# Designing a minibinder for an RNA polymerase alpha subunit C-terminal domain-containing protein

The target is an RNA polymerase alpha subunit C-terminal domain-containing protein from Gammaproteobacteria.

Target sequence: MNPDLSKKAVNKIESLCQLGCTQVNELLEKAEKGHDIEELSGFSKTEISMIIDELIEIMSVYEDEK

Starting binder sequence: SRLRRYRRAAAAGKPSPARIHLRIRINFTLASQEFPQLAEPFRKILKDAGINLDGEPNASEETLEKTLEEIKKLIKEAIKNQ

In silico complex, binder last:
């Protein structure tokens, strides 16, 4: 059974997205570079990975891909 | 970026209904900020599908999937028309 997002993680994702696309993309760039992400302190490494994956999926709608 | 595209391809499993519902809620939030003209069409799509954003998923997986794809299509069209 694949783990799903906790309610805490869902709430964090929603709050980050309410800041807008610019802030989410900046967070994703920190993740891509392997930098610490203070906005995600308090989550395990596994939860952080799931949050980042979800944000990547969400933001993919705004990417210019063919 | 290269890493984000790589991870997305590797994780191409089918999302749960709860995950699809979350994505619908979030796309509504982000798209309404970026493209205010989409707020009313999105609300109509959700109403017609019987989807409640503020609670547990209340529609079939098929309905949630179709709705998410319809919303994404409107967002992509709005981006093209900027």
């Amino acid at each position: 059974m694949n783990p799903d997002l906790s309610k805490k993680a869902v709430n964090k994702i929603e709050s980050l997205c309410q800041l807008g696309c610019t802030q989410v993309n900046e967070l994703l760039e920190k993740a891509e570079k392997g930098h610490d992400i203070e906005e995600l302190s308090g989550f395990s490494k596994t939860e952080i990975s799931m949050i980042i994956d979800e944000l990547i999926e969400i933001m993919s709608v705004y990417e210019d891909e063919k | 970026s290269r890493l984000r595209r790589y991870r997305r391809a590797a994780a191409a499993g089918k999302p749960s209904p709860a995950r699809i519902h979350l994505r619908i809620r979030i796309n509504f939030t982000l798209a309404s900020q970026e493209f205010p003209q989409l707020a009313e069409p999105f609300r109509k799509i959700l109403k017609d599908a019987g989807i409640n954003l503020d609670g547990e998923p209340n529609a079939s997986e098929e309905t949630l999937e179709k709705t998410l794809e319809e919303i994404k299509k409107l967002i992509k069209e709005a981006i093209k028309n900027q």

All structures and effects on binding described here are computed predictions, not measurements.

1. What happens when the starting binder, our first reference, receives R19→T and E62→K? In helix 2, binder R19 forms salt bridges with target D4 and E54 and rests against L5, while binder E62 in helix 4 has no lasting target contact. Predicted binding is reduced, and the reference stands. T19 only grazes target D4 and E54. The lost charge pairing may matter in this setting, but its effect cannot be separated from the charge reversal at position 62.

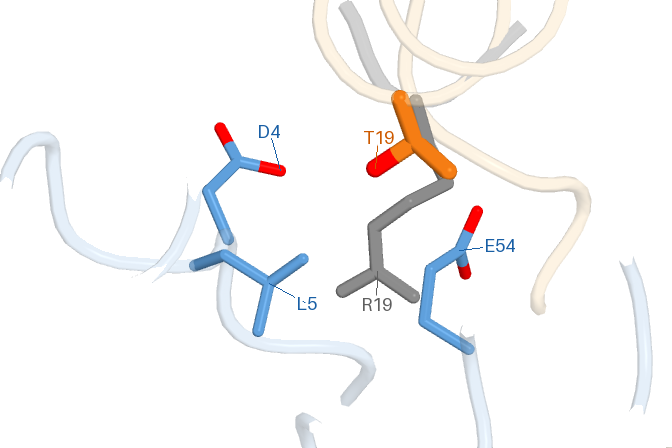
Binder R19→T beside target D4, L5 and E54, with the old side chain in gray, the new one in orange and target residues in blue. Each close-up shows one of several predicted models, with close polar atoms joined by dashes; the text follows the consensus of the predictions, so the two can differ.

2. Does A18→S matter, at a helix 2 position with no steady hold on the target? Predicted binding is essentially unchanged, so the replacement is not kept. Serine finds no lasting partner for its hydroxyl, which probably explains the result. Elsewhere, binder R7 comes to lie against target I56, without evident benefit.

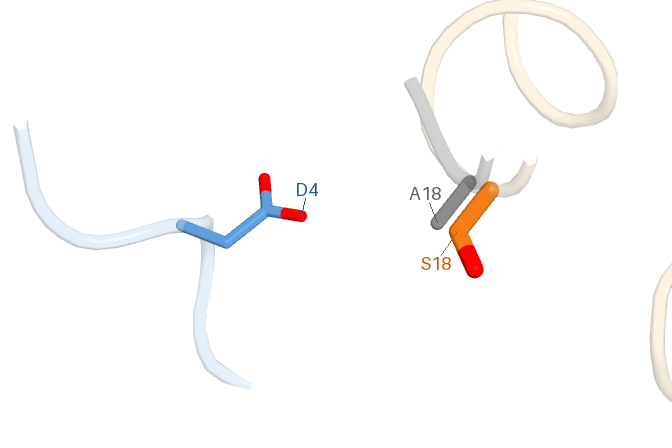
Binder A18→S, shown with target D4.

3. How does the binder fare with L30→A and E34→Q in helix 2? L30 sits against target C17, G20 and Y62, and binder E34 against target C21. The pair underperforms in silico and is dropped. A30 hardly reaches target Y62, Q34 makes no stable contact, and binder T29 and Q33 both let go of target Q18. Removing leucine's bulk from a largely nonpolar patch is a plausible cause, though Q34 may contribute.

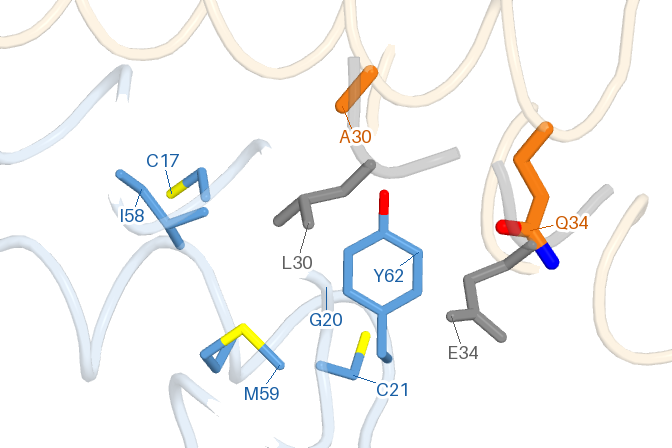
Binder L30→A and E34→Q among target C17, G20, C21, I58, M59 and Y62.

4. What comes of removing negative charge with D54→N in a loop and E65→A in helix 4? Neither binder residue consistently touches the target. There is no clear predicted gain or loss, and the reference stays. The new side chains also remain out of contact. Binder R7 loses its salt bridge to target D53, suggesting that this design can spare that bridge.

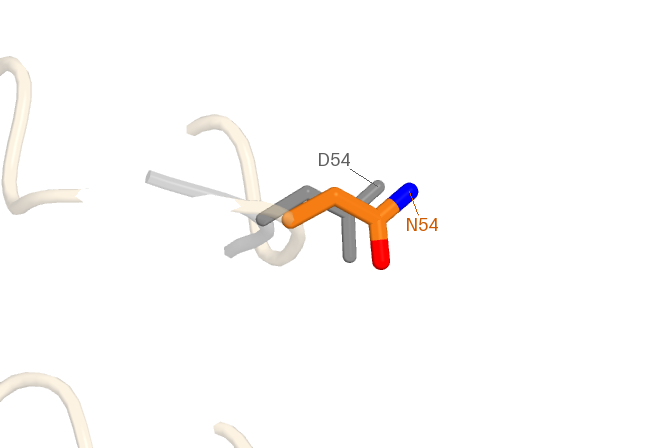
Binder D54→N, with no target residue near enough to draw.

5. What if binder helix 2 takes the branched, nonpolar replacements Q33→I and E34→V? Q33 hydrogen-bonds to the backbone of target Q18, and E34 leans on target C21. The change is predicted to weaken binding and is set aside. I33 and V34 only brush those same partners. Their side chains are shorter and cannot form hydrogen bonds, so the site seems to favor reach and polarity here.

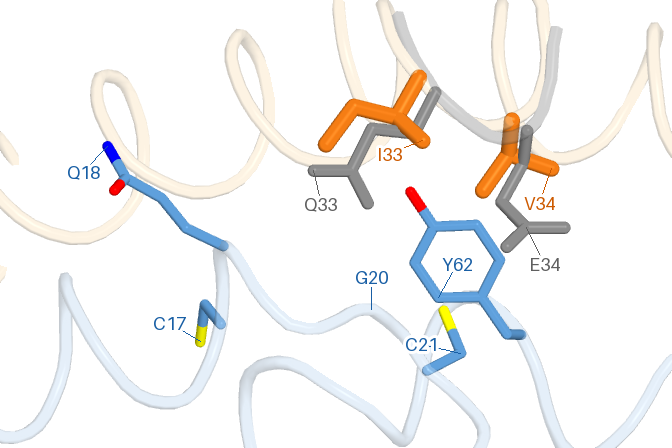
Binder Q33→I and E34→V with target C17, Q18, G20, C21 and Y62.

6. How do I26→P and E56→Q affect the interface? Binder I26, in helix 2, contacts target E14, C17 and I58, whereas binder E56 lies in a loop with no regular partner. The result is a predicted loss, and neither is retained. P26 meets target I13, C17 and I58, and binder T29 gains contacts with target E14 and C17. However, binder S16 and R19 lose their polar links to target D4, as does binder R7 to target D53. Proline lacks a backbone amide hydrogen and may distort the helix, shifting these contacts.

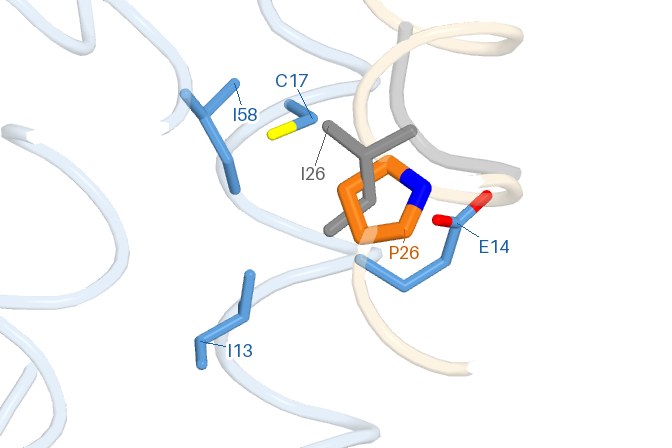
Binder I26→P next to target I13, E14, C17 and I58.

7. What follows from combining R23→N and L30→T in helix 2? Binder R23 forms salt bridges with target E54 and E57, and binder L30 covers target C17, G20 and Y62. Predicted binding is greatly reduced, leaving the reference in place. The binder cannot be positioned reliably, so its new contacts are unknown. Losing a positive charge opposite the glutamates, losing a nonpolar anchor, or both could be responsible.

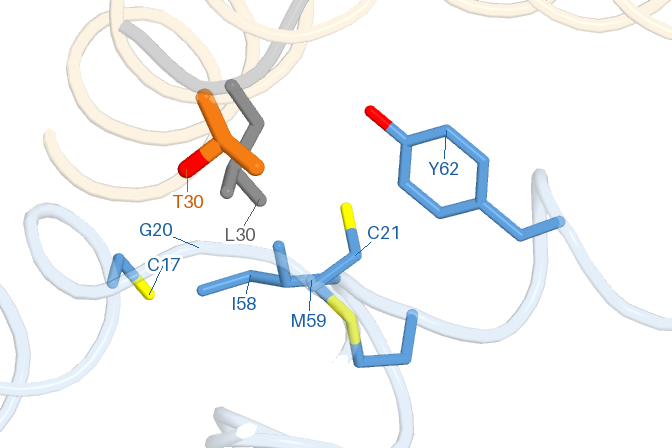
Binder L30→T with target C17, G20, C21, I58, M59 and Y62.

8. What does I26→A do alone, shortening the binder side chain that touches target E14, C17 and I58? It outperforms the reference in silico and becomes the new reference. A26 keeps only the contact with target I58. Binder R7 gains a hydrogen bond to the backbone of target S49 and contact with I56, binder R19 bonds to the backbone of target P3, and binder L22 leaves target E14. A small residue that favors helices, as proline does not, may let the binder settle more comfortably.

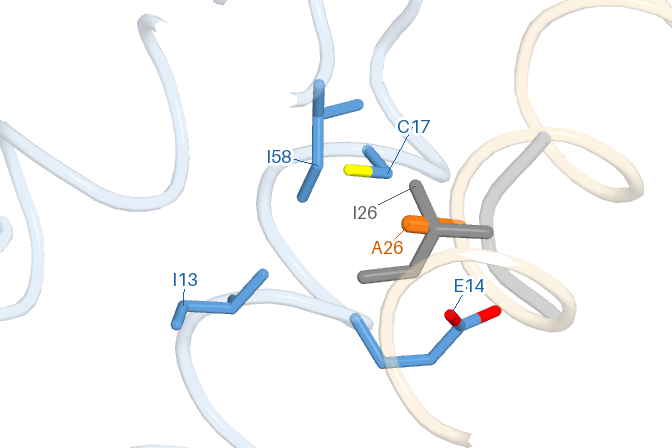
Binder I26→A next to target I13, E14, C17 and I58.

9. How does the design respond to R25→E and A31→V in helix 2? Binder R25 lies along target E14 and forms a salt bridge with it, while binder A31 just reaches target Y62. The predicted loss is large, and both are discarded. No dependable bound arrangement emerges. Repulsion between the new glutamate and target E14 is a reasonable guess, but valine is also bulkier than alanine and less suited to a helix.

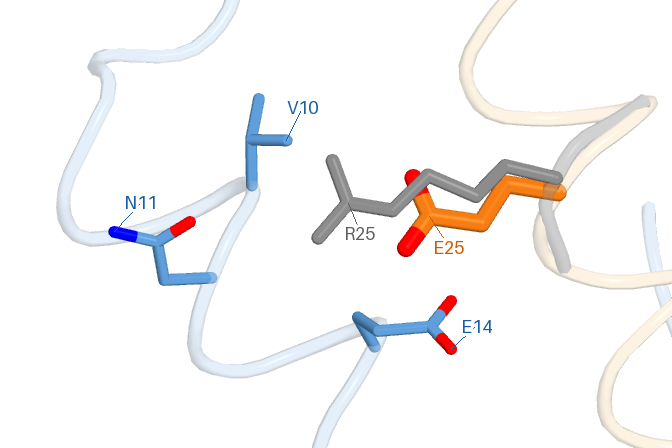
Binder R25→E, with the variant overlaid on the earlier design's pose, near target V10, N11 and E14.

10. What about R19→T together with F28→I, both in helix 2? Binder R19 now bonds to the backbone of target P3, pairs with D4 and E54, and touches L5; binder F28 has no persistent target contact. Predicted binding is improved, and both replacements join A26 in the reference. T19 merely skims target D4 and E54, and I28 makes no steady contact, so the contacts do not explain the gain. Trial 1 also included R19→T, so the different outcome could reflect its companion replacement or the presence of A26.

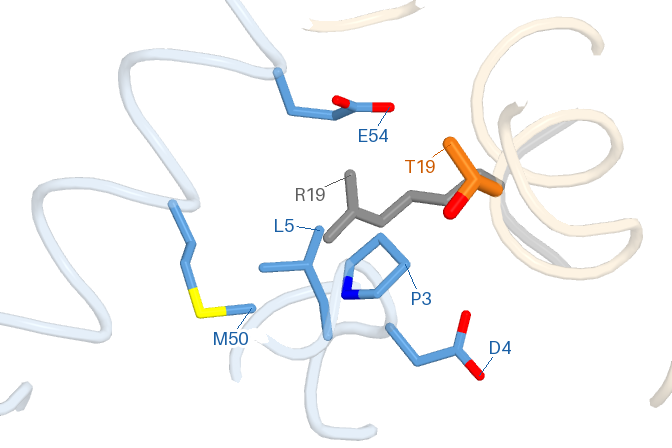
Binder R19→T with target P3, D4, L5, M50 and E54.

11. Does lengthening a helix 2 side chain by N27→Q make a difference? Binder N27 lightly touches target I58 and V61. The variant performs about as well as the reference in silico and is not adopted. Q27 lies against target I58 and hydrogen-bonds to its backbone, while binder R4 picks up target E63. The cost of immobilizing a flexible amide and stripping away its water may offset the added contacts.

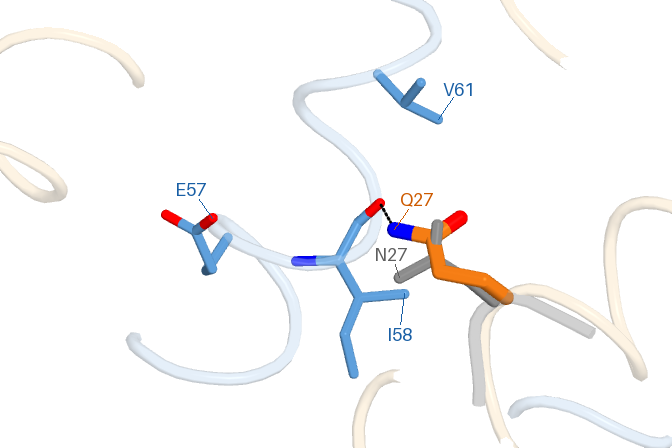
Binder N27→Q beside target E57, I58 and V61.

12. What is the effect of A31→I in helix 2 with I75→M in helix 4? Binder A31 grazes target Y62, and binder I75 nestles against target V61 and Y62. Together they are expected to hurt binding, so the reference holds. I31 now presses on target Y62, but M75 retains only V61. Binder I79 gains target V61 as binder K72 loses it, and binder R4 and R7 release target I56 and D53, respectively. The reshaped side chains may fit less well around the tyrosine, nudging the whole binder.

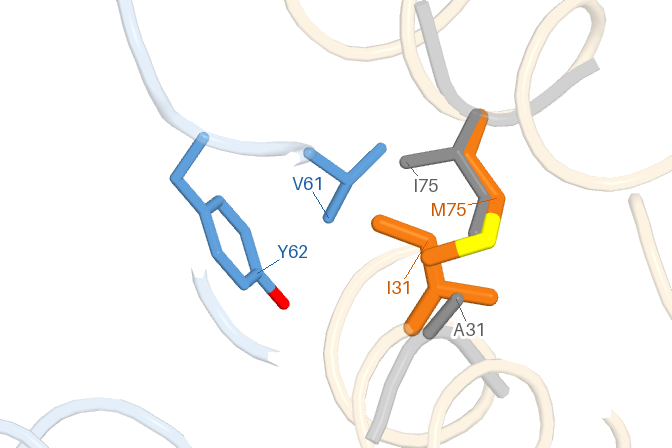
Binder I75→M and A31→I with target V61 and Y62.

13. Where do R7→H in helix 1 and R23→K in helix 2 lead? Binder R7 forms a salt bridge with target D53, and binder R23 with target E54 and E57. They are predicted to weaken binding sharply and are not carried forward. H7 has no stable contact, and binder R4 slips off target I56. K23 still touches both glutamates but pairs its charge only with E57. Histidine is mostly neutral and lysine lacks arginine's broad charged head, so poorer pairing with this acidic surface is the likely cause, with each replacement's share unresolved.

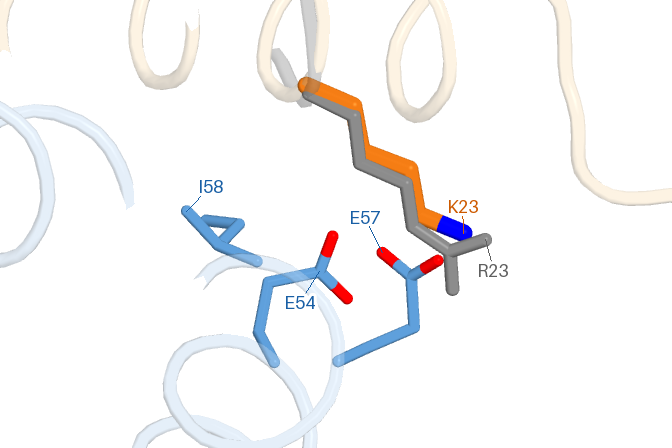
Binder R23→K facing target E54, E57 and I58.

14. What happens if neighboring helix 2 residues trade places through L30→A and A31→L? Binder L30 now rests on target C17, G20 and C21, while binder A31 has only glancing contact with target Y62. The swap underperforms badly in silico and is rejected. Its placement on the target is too uncertain to assign contacts. Adjacent helical side chains point about 100 degrees apart, so leucine at 31 probably cannot fill the space vacated at 30, and it may crowd target Y62.

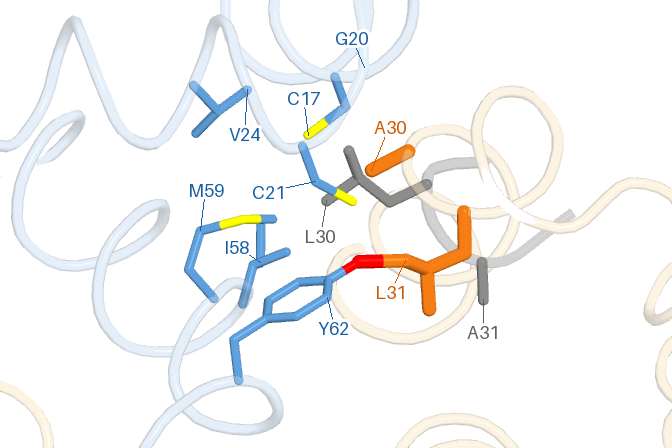
Binder L30→A and A31→L among target C17, G20, C21, V24, I58, M59 and Y62.

15. Does A12→T, in a binder loop with no sustained target contact, alter anything? It is expected neither to help nor to hurt, and the reference remains. T12 is likewise unengaged, although binder R7 adds close contact with target D53. The position is probably too far from the target for this modest change to register.

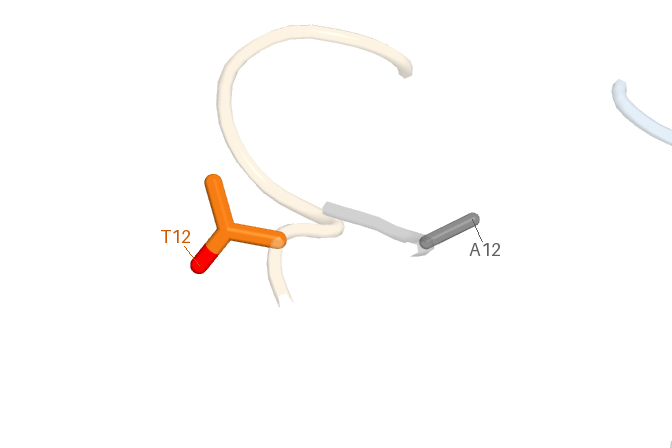
Binder A12→T, with the old binder overlaid on the new pose and no target residue close enough to show.

16. How does R8→S in helix 1 play out? Binder R8 makes only marginal contact with target I56 and E57. Predicted binding is about the same, so the arginine stays. S8 has no steady partner, and binder L3 takes over from R4 against target I56. Despite the nearby glutamate, this positive charge appears to contribute little.

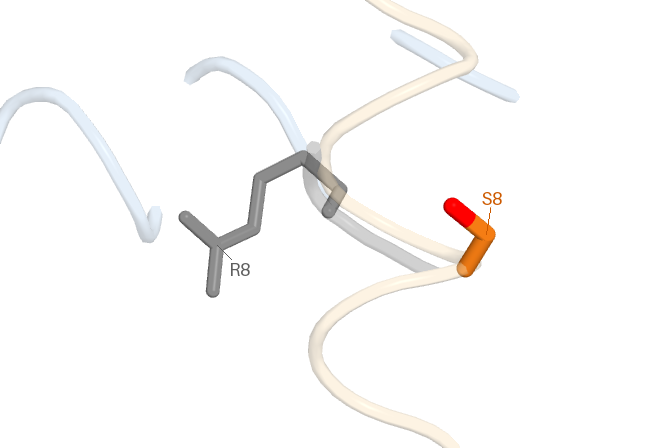
Binder R8→S, with the old binder superimposed on the new pose and no target residue within drawing range.

17. What results from A18→E and L22→F in helix 2? Binder A18 brushes target D4, and binder L22 sits on target V10 and I13. Predicted binding is reduced, and the pair is left behind. E18 has no lasting contact, F22 spreads across target V10, I13, E14 and E54, and binder Q33 adds contact with target Q18. The larger ring may shield target carboxylates from water, or the new glutamate may be repelled by target D4.

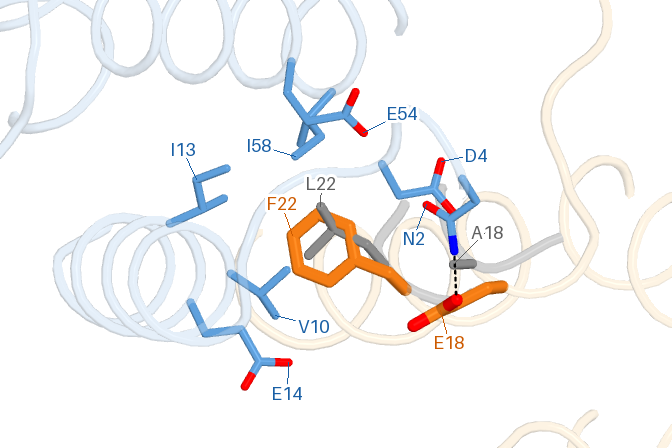
Binder L22→F and A18→E with target N2, D4, V10, I13, E14, E54 and I58.

The best design overall is the reference from trial 10, carrying R19→T, I26→A and F28→I. It far outperforms the starting binder in silico, and its interface is predicted with confidence.

Final binder sequence: SRLRRYRRAAAAGKPSPATIHLRIRANITLASQEFPQLAEPFRKILKDAGINLDGEPNASEETLEKTLEEIKKLIKEAIKNQ

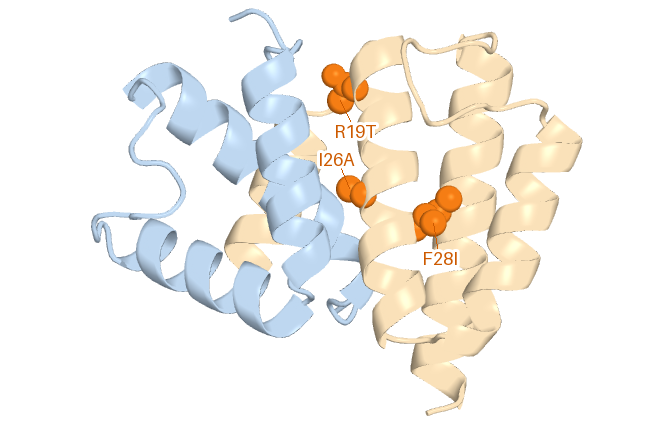
The whole final complex, with the target in pale blue, the binder in pale orange and side chains that differ from the start as orange spheres.

Against this target, the predictions favor an interface built around binder helix 2. The clearest preference, isolated by a single replacement, is for a small, helix-friendly alanine at binder position 26, opposite target I58. Paired replacements suggest keeping leucine at 30 against target C17, G20 and C21, leucine at 22 against target V10 and I13, and a small residue at 31. They also favor long polar side chains at 33 and 34, which reach the target's C17 and Q18 backbone and C21, respectively. Binder T19 and I28 are favored together alongside A26, for reasons the contacts do not reveal.

The target's acidic residues appear best met by arginine: binder R23 at target E54 and E57, binder R25 beside target E14 and, less certainly, binder R7 at target D53. Helix 4 completes the modelled interface, with binder K72 pairing with target E57 and binder I75, K76 and I79 covering target V61 and Y62.

The predictions disfavor designs with proline at binder position 26, a short side chain at 30, added bulk at 22 or 31, an acid at 25, or loss of arginine at 23, although each of these appears only alongside another replacement. Changes at peripheral positions 8, 12, 54 and 65 bring no predicted gain, and extra contacts, as at 27, do not by themselves improve predicted binding.